Mutating a minibinder against a Dreissena polymorpha RING-type E3 ubiquitin transferase

A tryptophan at the start of a helix is the most distinctive residue of this site on the target, a RING-type E3 ubiquitin transferase from Dreissena polymorpha. All structures and binding effects described here are computed estimates, and none has been checked by experiment.

The target sequence, possibly one domain of the full protein: MSASTSRQDLCPICKEEIEISKNNWVAIQWKGVKGINEASVKRKDNLVIEAGTKVHKKCRQHYTNDKSIKSYVEKQSCSSVQKRTTRQSS

The starting minibinder, 91 residues long: MSEKKVERIMNDADDIMREAFKAEGLSEKDLEEAIKIIREVIREAAPEGNPNEFDWLADDHANILSKFGAGKNAKYYGEKFDKKIEKVLKE

Predicted starting complex, target first:
């Protein structure tokens, strides 16, 4: 079982460790929950977080930024157009 | 974003922090620290010019209240602050 990974506070946006002694993170509340979950829907990321979750301040800002979401969604649309042309039908 | 609007947001944050501390019976010493913290947060948000940074101020205000022992009603006061921010930004 791969549960040997030590449990620590991880930012669910960047998947990086949050060091509690630093001041580069926040606990999100109802505004952050709404903003991040709405951004997740727009991004189609399936990220769902709840109040009290720790995130990096920069991750909170970037994940919910309208310009960043548009750029992400445009890249996502471009990637889906780049389908593999090789078919294994024979 | 004008300097006058930022000053109004700071004053509104102060007013609501004072209201919360009085209602919850919290100390004047802690109030001074809480005001210092929320003003720093607002100063950091204002120069960026990002509308989204003002969306988070209510969360940040509520987190400060929770830190000082007013967590039960922190959302109520944060929502009051958010309404004040909305009013300032619409003017």
């Amino acid at each position: 079982m791969s549960a040997s990974t030590s449990r620590q506070d991880l930012c669910p946006i960047c998947k990086e460790e949050i060091e509690i002694s630093k001041n580069n993170w926040v606990a999100i509340q109802w505004k952050g929950v709404k903003g991040i979950n709405e951004a997740s829907v727009k991004r189609k990321d399936n990220l769902v977080i709840e109040a009290g979750t720790k995130v990096h301040k920069k991750c909170r800002q970037h994940y919910t930024n309208d310009k960043s979401i548009k750029s992400y969604v445009e890249k996502q649309s471009c990637s889906s157009v780049q389908k593999r042309t090789t078919r294994q039908s024979s | 974003m004008s300097e006058k609007k930022v000053e109004r947001i700071m004053n509104d944050a102060d007013d609501i922090m004072r209201e919360a501390f009085k209602a919850e019976g919290l100390s004047e010493k802690d109030l001074e620290e809480a005001i210092k913290i929320i003003r720093e947060v607002i100063r950091e948000a204002a120069p960026e010019g990002n509308p989204n940074e003002f969306d988070w101020l209510a969360d940040d205000h509520a987190n400060i209240l929770s830190k000082f022992g007013a967590g039960k009603n922190a959302k109520y006061y944060g929502e009051k602050f958010d309404k004040k921010i909305e009013k300032v930004l619409k003017e």

That tryptophan is the target's Trp30, and the binder meets it with Ala62 from helix 3 and Lys75 and Glu79 from helix 4. Helix 3 also runs past the target's Gln29, Lys31 and Gly32 and reaches a second target helix carrying Arg60, Gln61 and Thr64. Each variant is made from the incumbent, meaning the best design so far, and all mutations are in the binder.

1. This variant has methionine in place of Ala74 and leucine in place of Lys75, both in helix 4. Ala74 only grazes the target's Trp30, while Lys75 rests against it. The variant ranks about level with the start, which remains the incumbent. Leu75 still lies on Trp30 and Met74 brushes the target's Gln29, but the binder's Ala62 loses its contact with the ring. Extra hydrophobic character here seems to bring no net benefit.

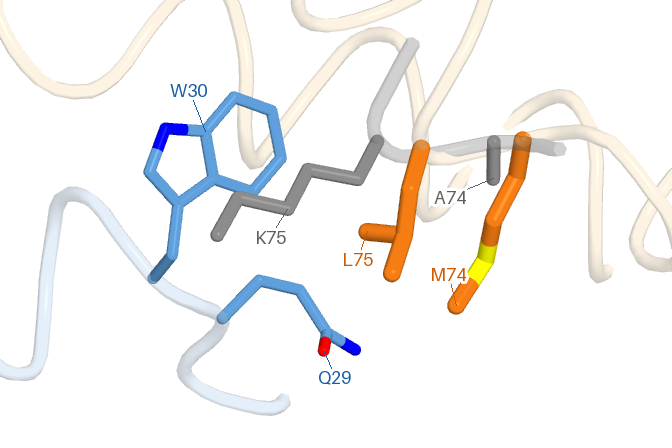
Leucine in place of Lys75 and methionine in place of Ala74, with old side chains gray, new ones orange and the target's Gln29 and Trp30 blue. Throughout, dashed lines are the polar contacts of just the one model drawn; some don't hold up in repeat predictions, and the text doesn't count them.

2. Asparagine goes in place of both Asp59 and Glu79. From helix 3, Asp59 hydrogen-bonds to the backbone of the target's Gln29, Lys31 and Gly32, while Glu79 leans on Trp30. The result is a large predicted loss. The binder can no longer be placed reliably on the target. A carboxylate suits the free backbone NH groups at the start of a helix, so a neutral amide at 59 is a plausible cause, although Glu79 changes too.

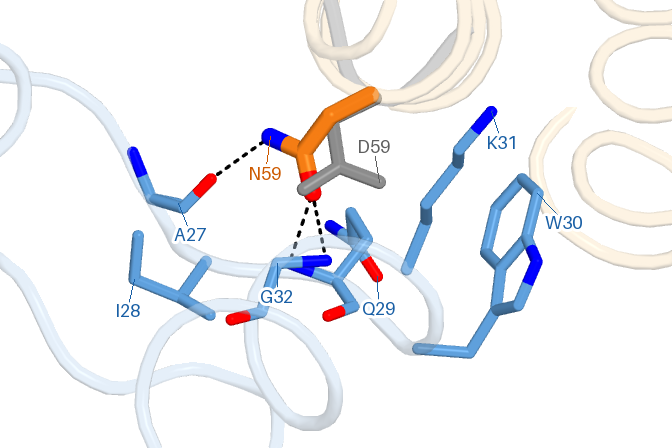
Asparagine in place of Asp59, beside the target's Ala27 through Gly32.

3. Here we have arginine in place of Lys75, which contacts the target's Trp30, and glutamine in place of Glu91, the binder's terminal residue, which has no lasting contact. The variant scores above the start and becomes the incumbent. Arg75 stays on Trp30, and Gln91 remains off the interface. A flat, positive guanidinium group suits an indole ring, making arginine the likelier contributor, but the two mutations are not tested separately.

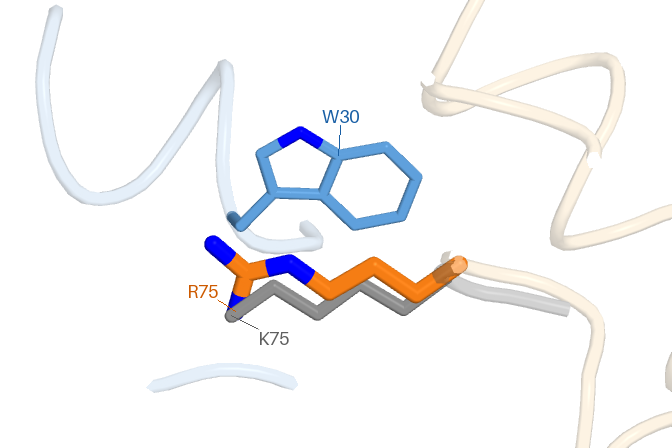
Arginine in place of Lys75, next to the target's Trp30.

4. The mutations are aspartate in place of Glu53, a helix 3 residue hydrogen-bonded to the target's Gln61, and tyrosine in place of Arg75, on Trp30. This ranks lower than the incumbent. Asp53 hardly reaches Gln61, which picks up a hydrogen bond from the binder's Glu48, and Tyr75 lies against the target's Gln29 and Trp30. The shorter reach at 53, the missing charge at 75, or both could be responsible.

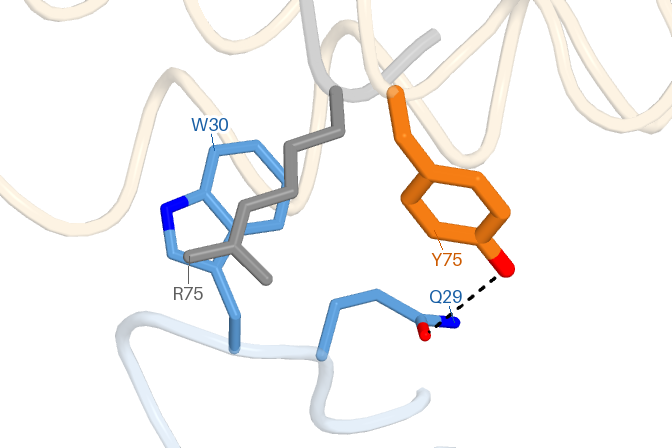
Tyrosine in place of Arg75, with the target's Gln29 and Trp30.

5. Helix 3 receives glutamate in place of Asp55 and valine in place of Asp59. Asp55 skims the target's Lys31, while Asp59 in the incumbent hydrogen-bonds to the target backbone from Gln29 through Gly32. The variant scores far below the incumbent, and no dependable binding geometry emerges. Valine's side chain cannot accept hydrogen bonds, which probably matters more than lengthening the peripheral acid at 55.

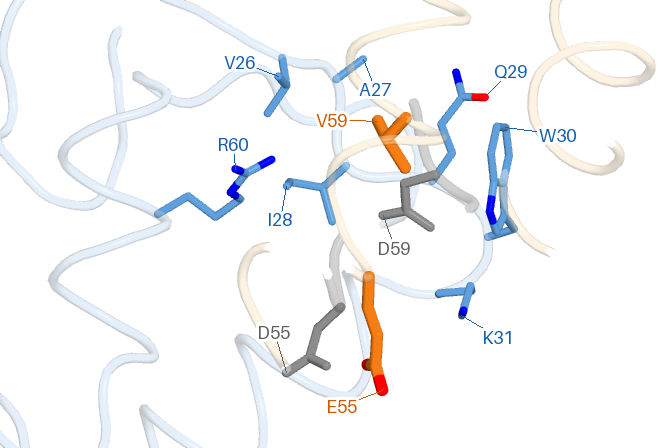
Valine in place of Asp59 and glutamate in place of Asp55, with the target's Val26 through Lys31 and Arg60.

6. This one carries glycine in place of Ala62, which touches the target's Trp30, and asparagine in place of Asp82, which forms a salt bridge from helix 4 to the target's Lys31. It is a predicted loss. Gly62 makes no stable contact, and Asn82 touches Lys31 without the charge pairing. Either missing interaction could explain the drop, and glycine may also loosen the helix.

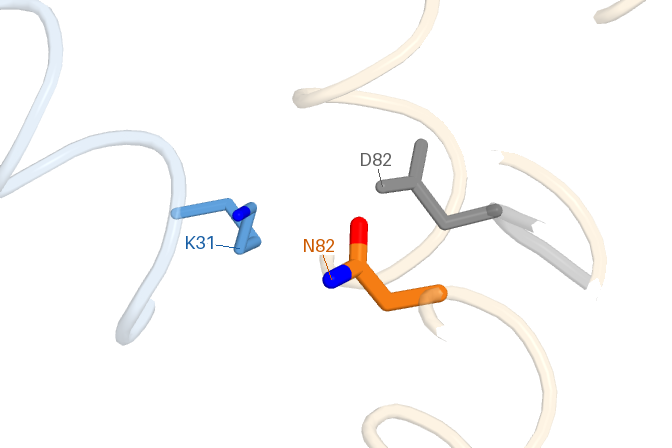
Asparagine in place of Asp82, beside the target's Lys31.

7. Lysine in place of Glu44 is paired with valine in place of Asp59. Glu44, in helix 2, is off the interface, whereas Asp59 holds the backbone around the target's Trp30. The variant ranks far lower, with no trustworthy model of the complex. Valine at 59 has now given this result with different partner mutations, which points to the missing aspartate.

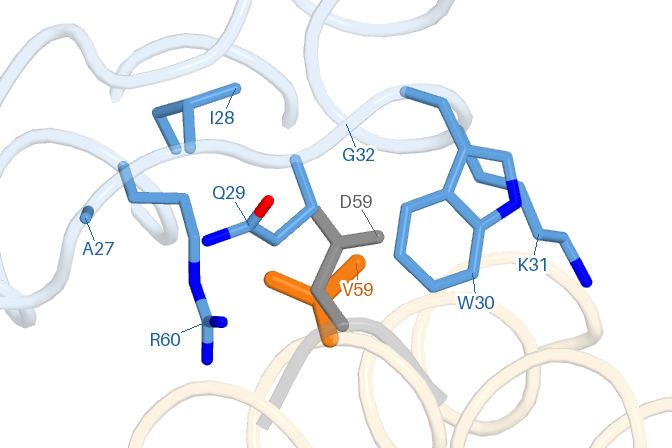
Valine in place of Asp59, with the target's Ala27 through Gly32 and Arg60.

8. The single mutation is tyrosine in place of Trp56. This helix 3 residue spans both target helices, touching Lys31, Gly32 and Gly35 on one and Arg60 and Thr64 on the other. A predicted gain makes this the new incumbent. Tyr56 keeps the same neighbours, and the binder's Glu53 gains a salt bridge to Arg60. The glycines presumably leave room for a flat ring, and the smaller ring may let Arg60 settle nearer Glu53.

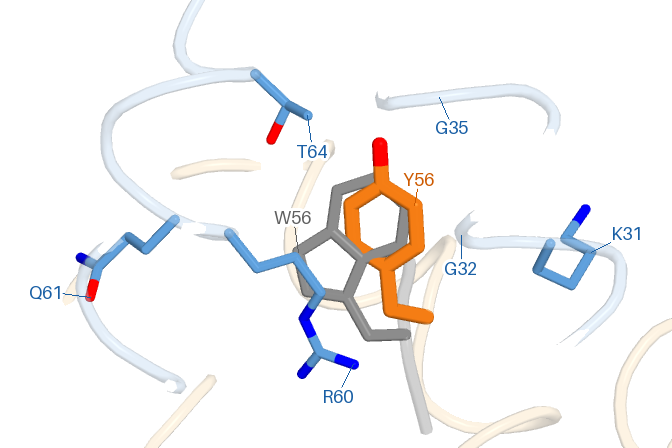
Tyrosine in place of Trp56, among the target's Lys31, Gly32, Gly35, Arg60, Gln61 and Thr64.

9. Now take aspartate in place of Tyr56 and glutamate in place of Arg75. The old residues sit between the target helices and against the target's Trp30, respectively. The predicted loss is large, and the binder's position becomes too uncertain to read contacts from. Removing a ring from one patch while reversing a charge at another probably weakens both.

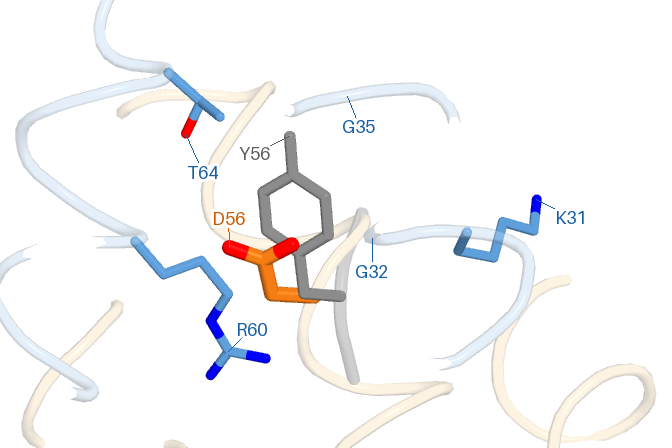
Aspartate in place of Tyr56, with the target's Lys31, Gly32, Gly35, Arg60 and Thr64.

10. In the loop before helix 3, aspartate goes in place of Asn50, which has only a glancing contact with the target's Asn65. The ranking is essentially unchanged, so the incumbent stays. Asp50 rests against the target's Gln61 and hydrogen-bonds to it. At the rim of an interface, such a bond may do little more than replace one to water.

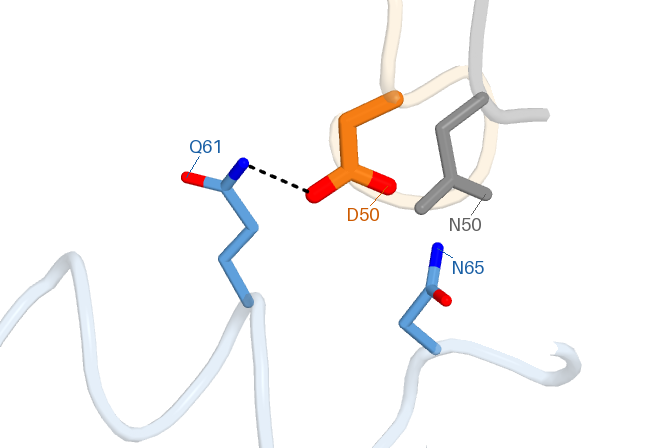
Aspartate in place of Asn50, near the target's Gln61 and Asn65.

11. This variant puts lysine in place of Pro47, a loop residue with no persistent target contact. It scores about the same as the incumbent and is not kept. Lys47 does not engage the target either, and the loop apparently manages without proline's rigidity.

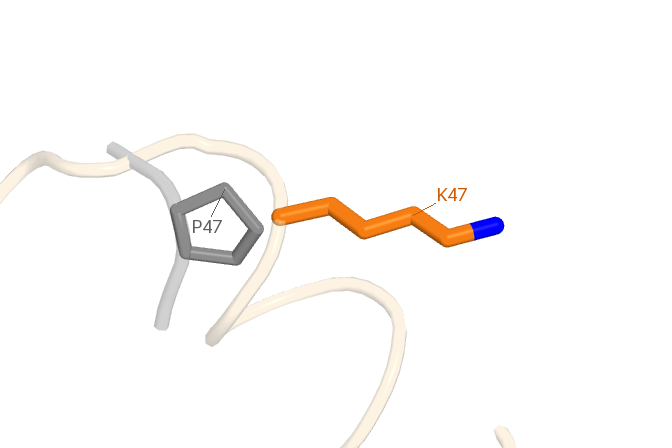
Lysine in place of Pro47, with no target residue near enough to show.

12. Glutamate in place of Ile37 accompanies aspartate in place of Asn50. Ile37 lies in helix 2, off the interface, and Asn50 brushes the target's Asn65. There is no appreciable predicted gain or loss, and the incumbent stands. Glu37 stays out of contact, while Asp50 now hydrogen-bonds to Asn65. Its switch of partner suggests a loose interaction of little value.

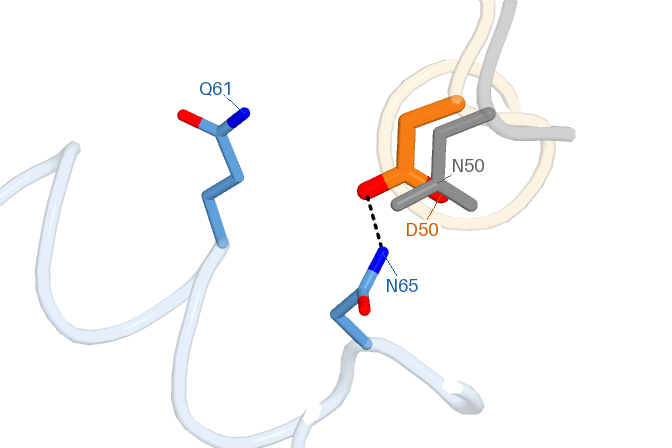
Aspartate in place of Asn50, shown with the target's Gln61 and Asn65.

13. The pair here is glycine in place of Asn50 and aspartate in place of Tyr56. Asn50 grazes the target's Asn65, and Tyr56 contacts both target helices. The variant scores below the incumbent. Gly50 has no lasting contact, and Asp56 forms a salt bridge with the target's Arg60 but gives up the ring's other neighbours. The binder's Glu53 trades its own bridge to Arg60 for a hydrogen bond to the target's Gln61. A charge pair seems a poor substitute for broad aromatic packing, though the glycine may contribute.

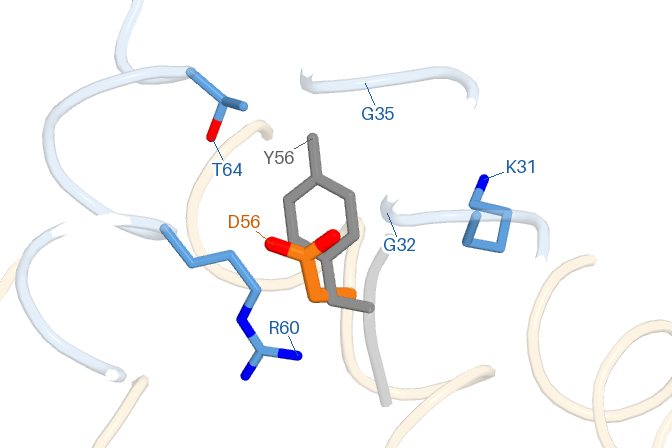
Aspartate in place of Tyr56, facing the target's Lys31, Gly32, Gly35, Arg60 and Thr64.

14. This variant has proline in place of Met1, at the N terminus, and lysine in place of Met10, in helix 1. Neither methionine has a stable target contact. It ranks higher and takes over as the incumbent. The new residues are also off the interface, yet the binder's Glu53 gains a hydrogen bond to the backbone of the target's Gln61, and Tyr56 gains one to the target's Thr64. The effect is presumably indirect, and the contacts do not show how it arises or from which mutation.

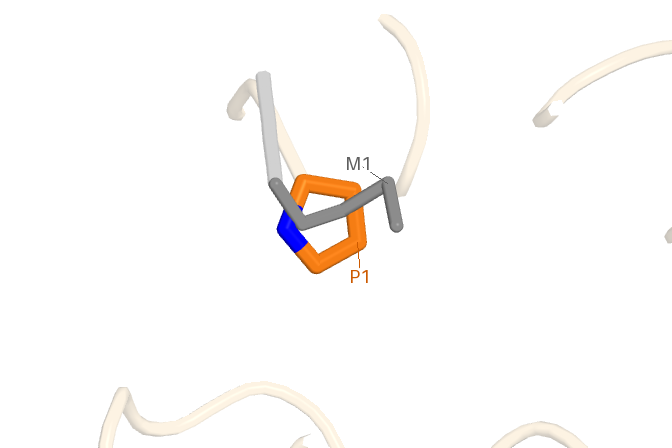
Proline in place of Met1, with no target residue within drawing distance.

15. Leucine goes in place of Asp59 and methionine in place of Glu79. Asp59 bonds to the target backbone from Gln29 through Gly32, and Glu79 flanks Trp30. This scores far below the incumbent, and the model finds no convincing bound arrangement. Position 59 is never mutated alone, but asparagine, valine and leucine there all accompany large predicted losses, suggesting that the backbone site needs the carboxylate.

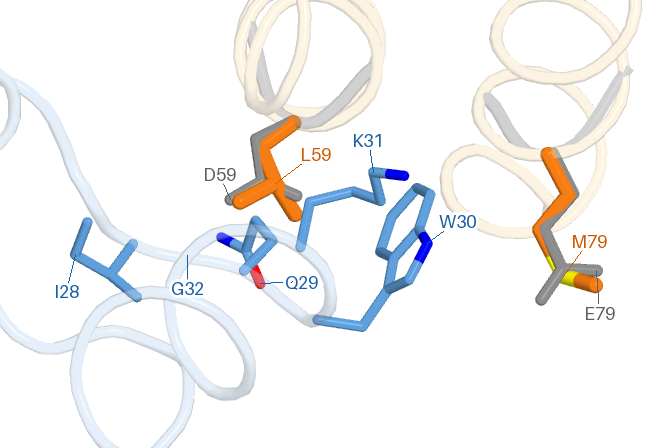
Leucine in place of Asp59 and methionine in place of Glu79, overlaid on the earlier design's pose beside the target's Ile28 through Gly32.

16. Helix 4 gets aspartate in place of Glu86, which makes no consistent contact with the target. The variant ranks about even with the incumbent and is not carried forward. Asp86 likewise stays off the interface, so shortening this acid probably changes little.

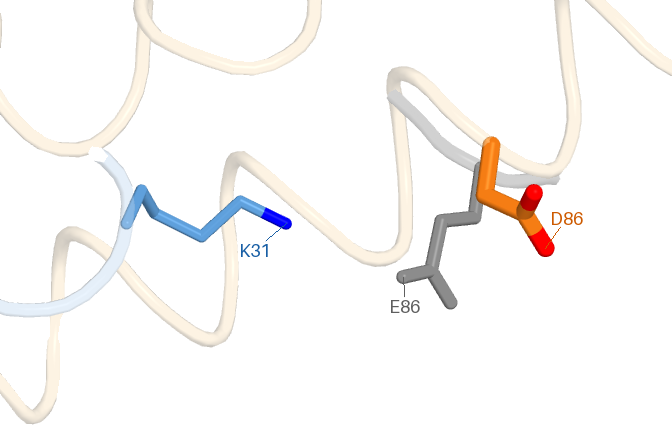
Aspartate in place of Glu86, with the target's Lys31.

17. The mutation is glutamate in place of Arg75, which lies against the target's Trp30. The outcome is a predicted loss. Glu75 still touches the ring, but the binder's Asn52 loses its hydrogen bond to the backbone of the target's Gln61. This isolates position 75 and suggests that contact alone is not enough: an electron-rich indole is expected to prefer a guanidinium to a carboxylate.

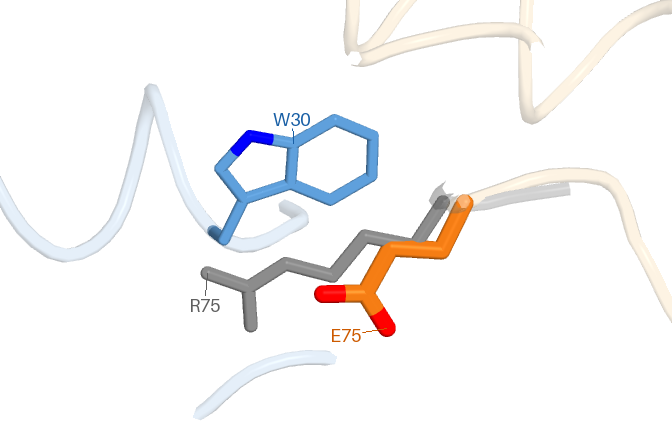
Glutamate in place of Arg75, next to the target's Trp30.

The best design overall is variant 14, which carries Pro1, Lys10, Tyr56, Arg75 and Gln91. It ranks far higher than the start, and its interface is predicted with confidence.

Its sequence: PSEKKVERIKNDADDIMREAFKAEGLSEKDLEEAIKIIREVIREAAPEGNPNEFDYLADDHANILSKFGAGKNARYYGEKFDKKIEKVLKQ

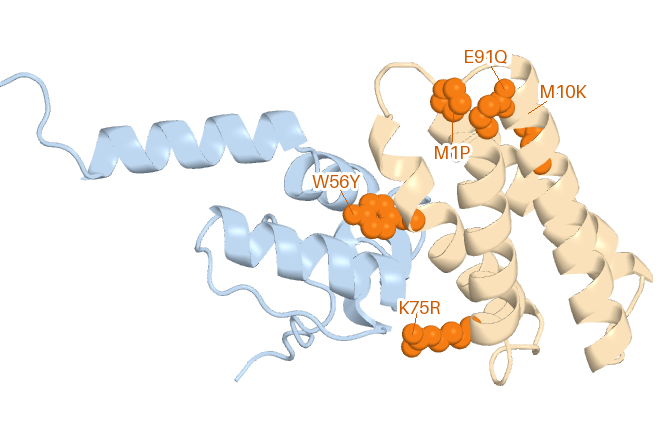
The whole final complex, with the target pale blue, the binder pale orange and the side chains that differ from the start as orange spheres.

Above all, the predictions favor aspartate at binder position 59, hydrogen-bonded to the target backbone from Gln29 through Gly32. At 56 they favor an aromatic ring spanning the two target helices, with tyrosine ahead of tryptophan. Around the target's Trp30, the preferred arrangement is arginine at 75 alongside Ala62 and Glu79.

Acidic binder residues meet the target's positive charges, with Glu53 and Asp60 pairing with Arg60, and Asp82 with Lys31. The binder's Gly49, Asn52 and Asn63 add hydrogen bonds, though none of these supporting positions is tested alone.

The predictions argue against replacing Asp59, putting an acid at 56 or 75, or giving up Ala62 and Asp82 together. They are largely indifferent to the mutations tried at 37, 47 and 86, and to an extra hydrogen bond from position 50. Residues outside the interface still deserve attention, since Pro1 and Lys10 together bring a predicted gain.